The target was a DUF6883 domain-containing protein from Methylobacterium.

Target sequence: MLPYISWPAGFDIAPLKVTGYLLNVQGRSPGKAQWWIGQGFSVSNPDELIDALFGHTSAMNFQGISIPQPYWGHALIFEGPIRTPNGPTPFVRTVWQVDYGTPMGMAGIAKMVTAHRI

Starting minibinder sequence: MVKNMTEEEIREESRRLAKNPDNLTEEERVLDIKIALRLVFGIKEDDIISITPSSNPEYKDSKDGRAYLVELKDGTKILIEKIAPGELLARIVQ

In silico complex, binder last:
């Protein structure tokens, strides 16, 4: 049970976070991308990573929230094993942002920010 | 201090504290934590028993091992760690 924190209504992953960032060795974080590709993920089948990331958002993996000043939102932090195509289940942290006051009416949707080994 | 402020006043104070997040006095760090508790968790200052500094090398997300333990009247405890300039990590602990 998570007192004081409403669980988000859902989780969302922008496709470009996977193909343009997590699996993009020419992106902002090439070492991070190399690590994900080394686990067997590929831009040719991005749904494998997308599905693994959604599976990582279990309550068992929930660790807490990150709260950036001046507190217009928070991020949910998950830590735990993630399924990979190669078979091992390494520990990763995934981070999912909720922004307050979203005008589109999908308030409470946590959007993936990043995912990295720990 | 926070108990008598409107949400707009609280947000203005939060913006002031955010300008120099590494140069806060201890009083300002406690104030910032109270603001975060109010704005993110809806926790009123009157519901807080204590906010006490804690230091433990096993606080794996803290840059300098510094954290604050928040104890609430209902028995809930929250560990607050500074993980970056202007960013806190809050975990519910038992």
């Amino acid at each position: 049970m998570l007192p004081y924190i409403s669980w988000p209504a859902g989780f969302d992953i922008a496709p470009l976070k996977v193909t343009g960032y997590l699996l993009n060795v020419q992106g902002r974080s090439p070492g991070k991308a190399q690590w994900w590709i080394g686990q067997g993920f590929s831009v040719s089948n991005p749904d494998e990573l997308i599905d693994a990331l959604f599976g990582h958002t279990s309550a068992m993996n929930f660790q807490g929230i990150s709260i950036p000043q001046p507190y217009w939102g928070h991020a949910l932090i998950f830590e735990g094993p993630i399924r990979t195509p190669n078979g091992p289940t390494p520990f990763v942290r995934t981070v999912w942002q909720v922004d307050y006051g979203t005008p589109m009416g999908m308030a409470g949707i946590a959007k993936m920010v990043t995912a990295h080994r720990i | 201090m926070v108990k008598n402020m409107t949400e707009e006043e609280i947000r203005e104070e939060s913006r002031r504290l955010a300008k120099n997040p590494d140069n806060l006095t201890e009083e300002e760090r406690v104030l910032d934590i109270k603001i975060a508790l109010r704005l993110v968790f809806g926790i009123k200052e009157d519901d807080i028993i204590s906010i006490t500094p804690s230091s433990n090398p096993e606080y794996k997300d803290s840059k300098d091992g510094r954290a604050y333990l928040v104890e609430l009247k209902d028995g809930t405890k929250i560990l607050i760690e500074k993980i970056a300039p202007g960013e806190l990590l809050a975990r519910i602990v038992q």

All structures and outcomes below are computational predictions, and none was tested by experiment.

## Variant 1: R11L/L39V

Binder R11, in helix 1, had hydrogen-bonded to the backbone of target P70 and Y71 and rested against W72, while binder L39, in helix 2, had contacted Y71. R11L/L39V ranked worse than the starting design, which remained the incumbent. No binding mode was predicted with confidence. Leucine cannot make arginine's side-chain hydrogen bonds and valine has less reach than leucine, so either edit may have been responsible.

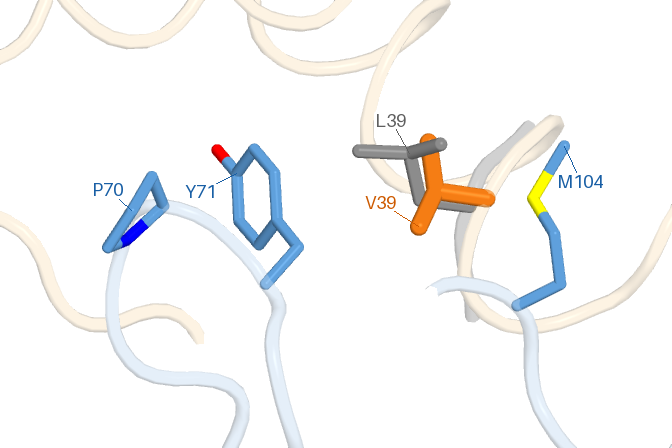
Binder edit L39V, with the old side chain in gray, the new one in orange, and target P70, Y71 and M104 in blue. Dashes in these pictures mark polar contacts in a single prediction; the text counts only contacts that most of the models share.

## Variant 2: L89F

In strand 4, binder L89 had touched target I65. L89F came out far ahead in the prediction and became the incumbent. The phenylalanine kept that contact and also reached target Q63, G64 and I77. Its broad, flat ring probably covered this strand surface more completely than leucine could.

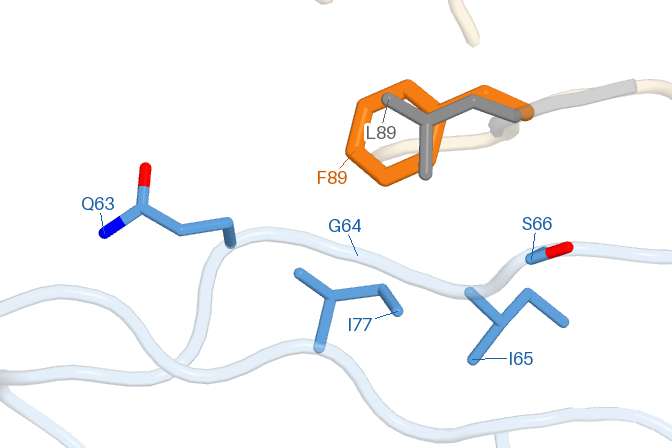
Binder edit L89F beside target Q63, G64, I65, S66 and I77.

## Variant 3: A36L/D61E

Binder A36, in helix 2, had lain against target Y71, and binder loop residue D61 had formed a salt bridge with target R93. A36L/D61E was predicted to be advantageous, and both edits were carried forward. L36 contacted target I67 as well as Y71, although binder F41 lost touch with I67. E61 retained the salt bridge and also leaned against R93. Either longer side chain could have helped by burying more surface.

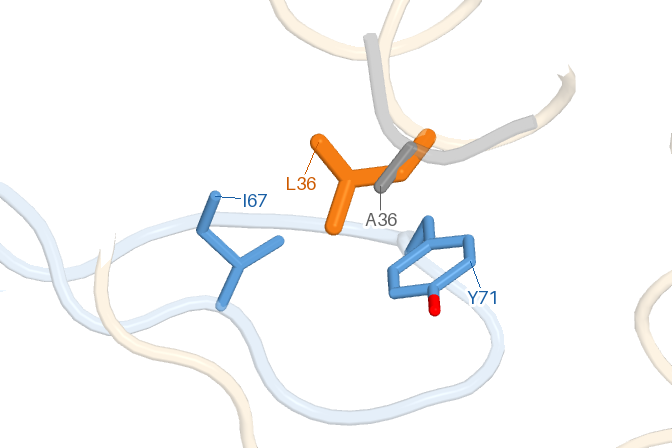
Binder edit A36L with target I67 and Y71.

## Variant 4: R11Y/A18D

In binder helix 1, R11 had hydrogen-bonded to the backbone of target Y71 and touched W72, and A18 had contacted target Q69. R11Y/A18D underperformed severely in silico and was discarded. The complex could not be modelled reliably. Tyrosine may have been a poor substitute for a flexible hydrogen-bond donor, or aspartate may have brought an unfavorable charge to the interface.

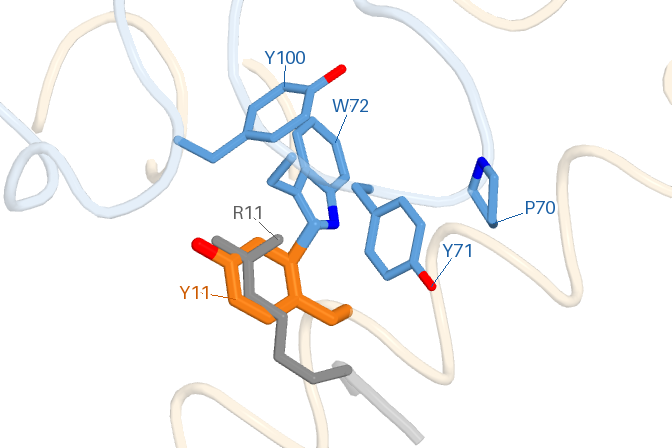
Binder edit R11Y near target P70, Y71, W72 and Y100.

## Variant 5: D32E/F41R

These edits lay in binder helix 2, where D32 had hydrogen-bonded to target Q69 and Y71 and F41 had nestled among target Y4, I5 and I65. D32E/F41R ranked far worse than the incumbent. The binder shifted, with E32 bonding only to Q69 and R41 leaving Y4 while gaining a hydrogen bond to target S6. Helix 1 met target M104 but lost its hydrogen bonds to the P70 and Y71 backbone. A charge in a hydrophobic patch, a lengthened acidic side chain, or both may have displaced the binder.

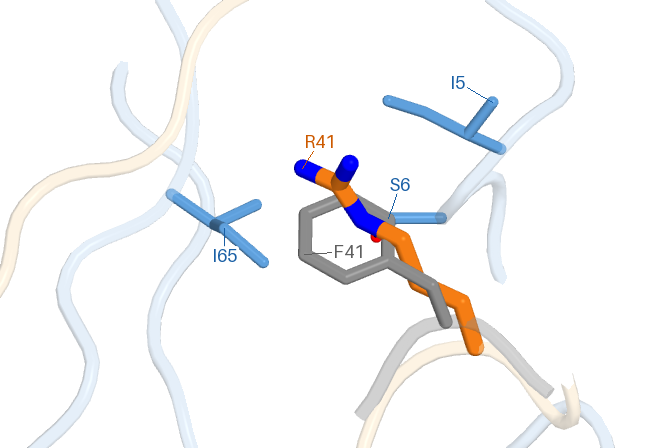
Binder edit F41R with target I5, S6 and I65, the old binder superimposed on the new pose.

## Variant 6: L36F/A90L

Binder L36 had contacted target I67 and Y71, and binder A90, in strand 4, had shared a backbone hydrogen bond with target I65. L36F/A90L was predicted to be highly damaging and was not kept. No dependable pose emerged. Both edits added bulk at the interface, so crowding was plausible, but this variant could not locate it.

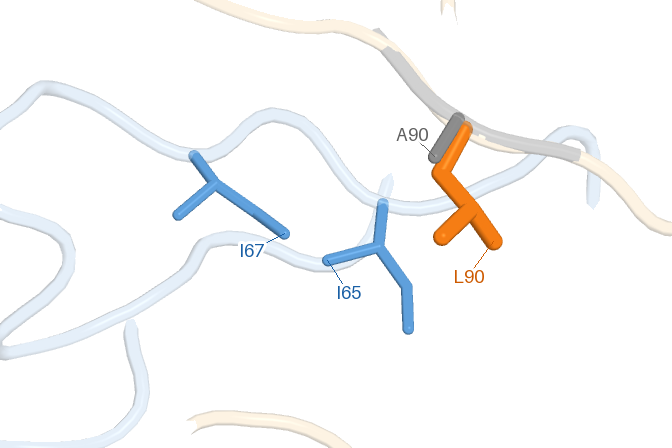
Binder edit A90L beside target I65 and I67.

## Variant 7: L39M

Binder L39 had rested on target Y71 from helix 2. With L39M alone, the design fell far behind the incumbent in the prediction. The methionine touched target P103 instead, and binder R11 lost its hydrogen bond to the Y71 backbone. Hydrophobicity alone therefore seemed insufficient, and leucine's particular length and branching probably suited the tyrosine better.

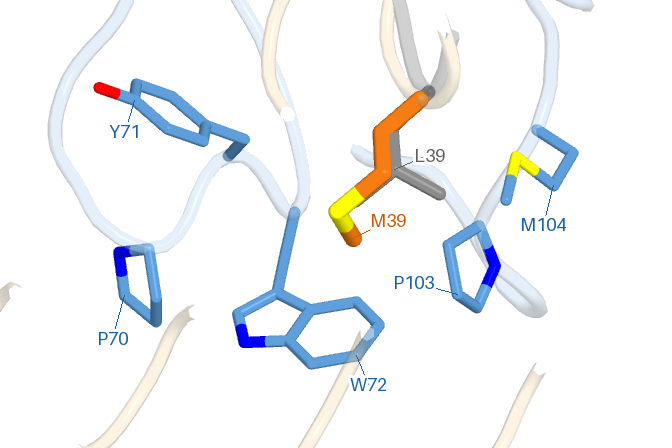
Binder edit L39M among target P70, Y71, W72, P103 and M104.

## Variant 8: K60F/E87F

Binder loop residue K60 had sat near the similarly charged target R93, while binder E87, in strand 4, had hydrogen-bonded to target S66 and touched P68. K60F/E87F was expected to hurt, and the incumbent stood. F60 only grazed R93, and F87 kept the P68 contact without the hydrogen bond. Binder E61 also lost its salt bridge, and R11 its bond to the target backbone. These polar losses may have outweighed new packing elsewhere, such as binder L88 against target Y71.

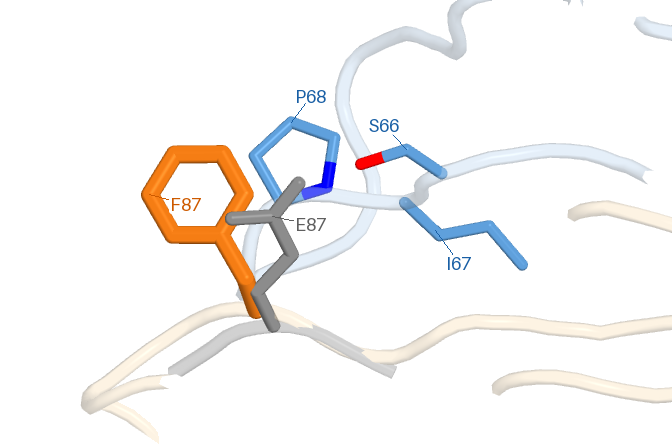
Binder edit E87F alongside target S66, I67 and P68.

## Variant 9: A90L

A90L was next made alone, at the binder alanine that had paired through its backbone with target I65. The variant ranked far worse and was dropped. Leucine preserved the pairing and added contacts with target I65 and I67, but binder R11 lost its hydrogen bond to target Y71 and binder L39 parted from that tyrosine. The larger side chain probably disturbed the seating of the helices, which could also account for variant 6.

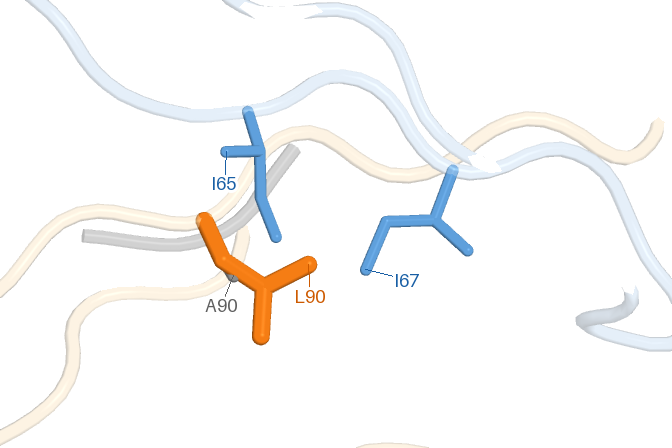
Binder edit A90L with target I65 and I67.

## Variant 10: L36V

From helix 2, binder L36 had reached target I67 and Y71. L36V was predicted to be tolerated, ranking about level with the incumbent, so leucine was retained. Valine touched only Y71, while binder F41 regained I67 and binder V40 met target Y100. Neighboring side chains apparently compensated for the shorter residue.

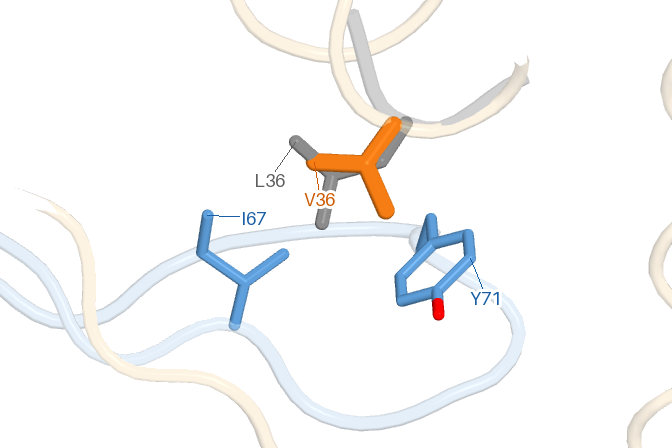
Binder edit L36V beside target I67 and Y71.

## Variant 11: D32T/A90E

Binder D32 had hydrogen-bonded to target Q69 and Y71, and binder A90 to the backbone of target I65. D32T/A90E came out far behind the incumbent in the prediction. Without a trustworthy pose, the new contacts were unknown. Threonine may have failed to replace the carboxylate's bonds, or glutamate may have been too large and charged for a site beside target isoleucines.

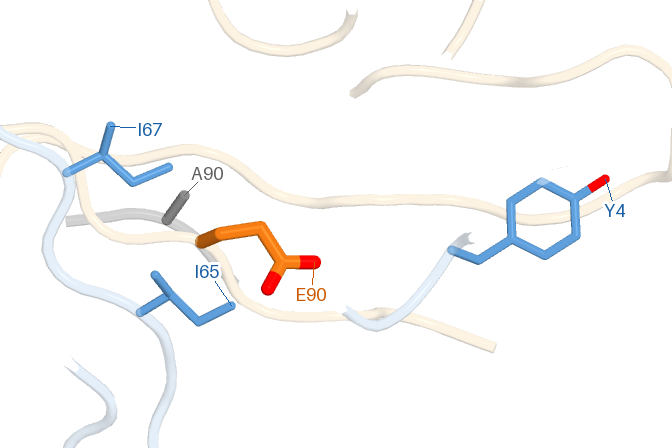
Binder edit A90E near target Y4, I65 and I67.

## Variant 12: Y59H/F89I

Binder loop residue Y59 had only skimmed target I77, E79 and R93, whereas binder F89 had covered target Q63, G64, I65 and I77. Y59H/F89I was expected to hurt greatly and was rejected. The binder could not be placed with confidence. Removal of the well-engaged phenylalanine ring seemed the likelier cause, although the edits were not separated.

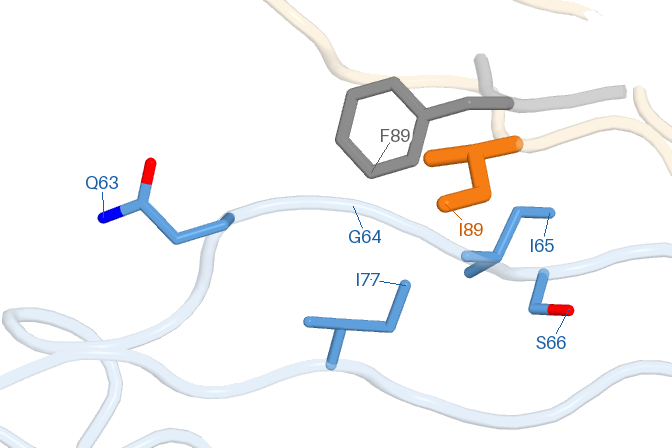
Binder edit F89I with target Q63, G64, I65, S66 and I77.

## Variant 13: L17I/L88I

Binder L17, in helix 1, had made marginal contact with target Q69, and binder L88, in strand 4, had paired with the backbone of target I67. L17I/L88I underperformed the incumbent in silico. Both isoleucines reproduced those interactions, although binder E87 lost contact with target P68 and binder E61 moved near the likewise acidic target E79. These small changes did not clearly explain the result.

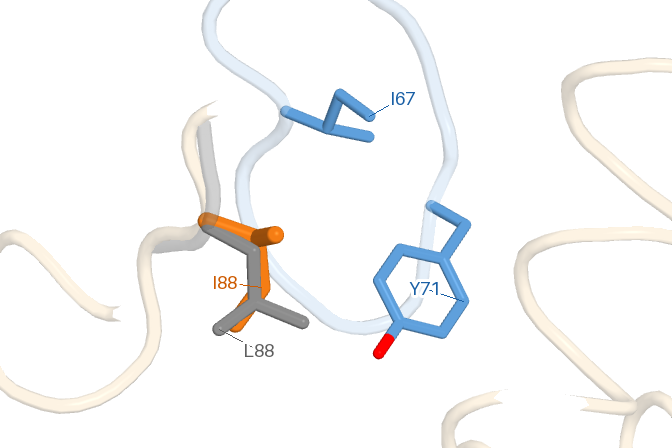
Binder edit L88I beside target I67 and Y71.

## Variant 14: L36V/D74T

Binder L36 had touched target I67 and Y71, and binder loop residue D74 had hydrogen-bonded to target Y4. L36V/D74T ranked worse, leaving the incumbent in place. Both new residues maintained those interactions. Because L36V alone had been neutral, D74T or its combination with valine was the probable cause. A carboxylate may accept the tyrosine's hydrogen bond better than a hydroxyl does, though the contacts gave no clear explanation.

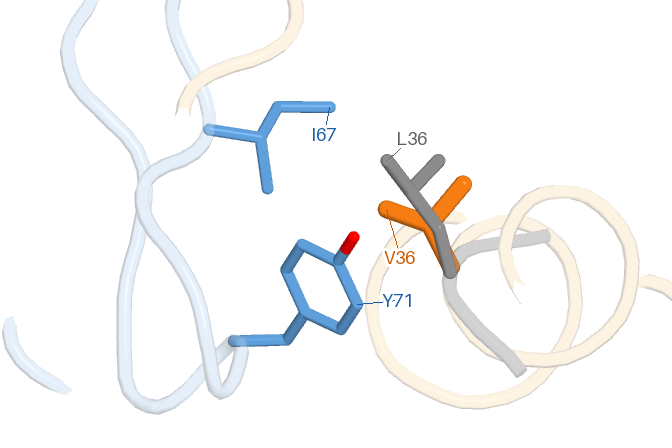
Binder edit L36V with target I67 and Y71.

## Variant 15: L36A/F89L

This variant restored the starting residues in place of binder L36, which had contacted target I67 and Y71, and binder F89, which had spanned target Q63, G64, I65 and I77. L36A/F89L was predicted to be very damaging and was not adopted. A36 no longer reached I67, and L89 merely brushed target I65, S66 and I77. Given variant 2, loss of the aromatic ring probably explained much of the decline.

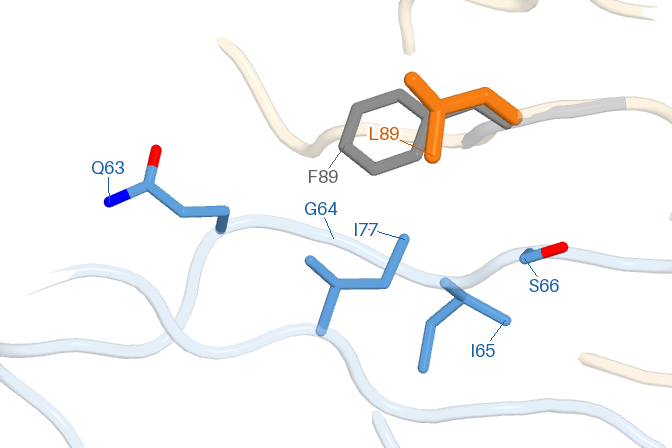
Binder edit F89L beside target Q63, G64, I65, S66 and I77.

## Variant 16: R15E/G86K

Binder R15, in helix 1, had lain against target P70, and binder loop residue G86 had shared a backbone hydrogen bond with target Q69. R15E/G86K outperformed the incumbent in silico and replaced it. E15 kept the P70 contact and gained a hydrogen bond to target W72, while K86 preserved the backbone bond. Binder L88 now touched target Y71, although binder E87 left target P68. The bond between carboxylate and tryptophan was a plausible source of the gain, but neither edit was tried alone.

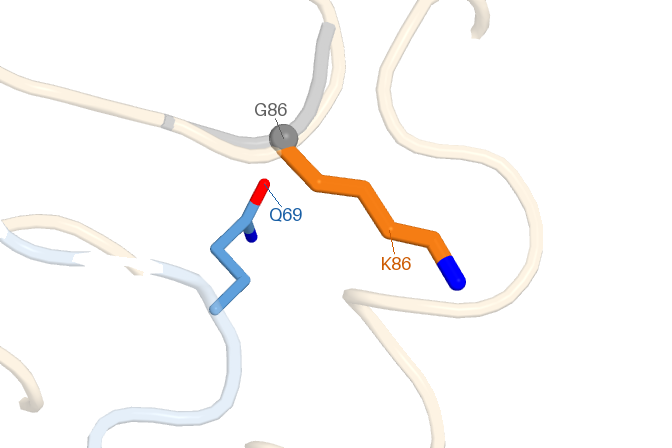
Binder edit G86K next to target Q69.

## Final design

Variant 16 was the best design overall, carrying R15E/A36L/D61E/G86K/L89F. It ranked far better than the starting design, and its interface was predicted with confidence.

Final sequence: MVKNMTEEEIREESERLAKNPDNLTEEERVLDIKILLRLVFGIKEDDIISITPSSNPEYKESKDGRAYLVELKDGTKILIEKIAPKELFARIVQ

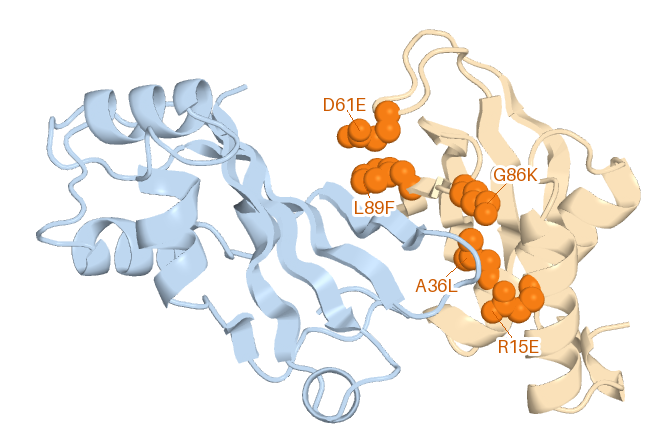
The final complex, with the target in pale blue, the binder in pale orange, and side chains that differ from the start as orange spheres.

The predictions favored a binder that paired its backbone at positions 86, 88 and 90 with target Q69, I67 and I65. Along this edge they preferred aromatic F89, the clearest individual gain, beside small A90. Target Y71 was best accommodated by a hydrogen bond from binder D32, leucine at 39, and a medium aliphatic residue, leucine or valine, at 36. Polar binder residues R11, S14 and E15 bonded to the target loop from P70 to W72. Binder F41 covered target Y4, I5 and I65, while acidic binder residues E61, D74 and E87 engaged target R93, Y4 and S66, respectively.

Single edits argued against methionine at binder position 39 and leucine's bulk at 90. Less directly, because the edits came in pairs, the predictions also disfavored removing the ring at 89, placing a charge at 41 or 90, and replacing binder R11, D32, D74 or E87.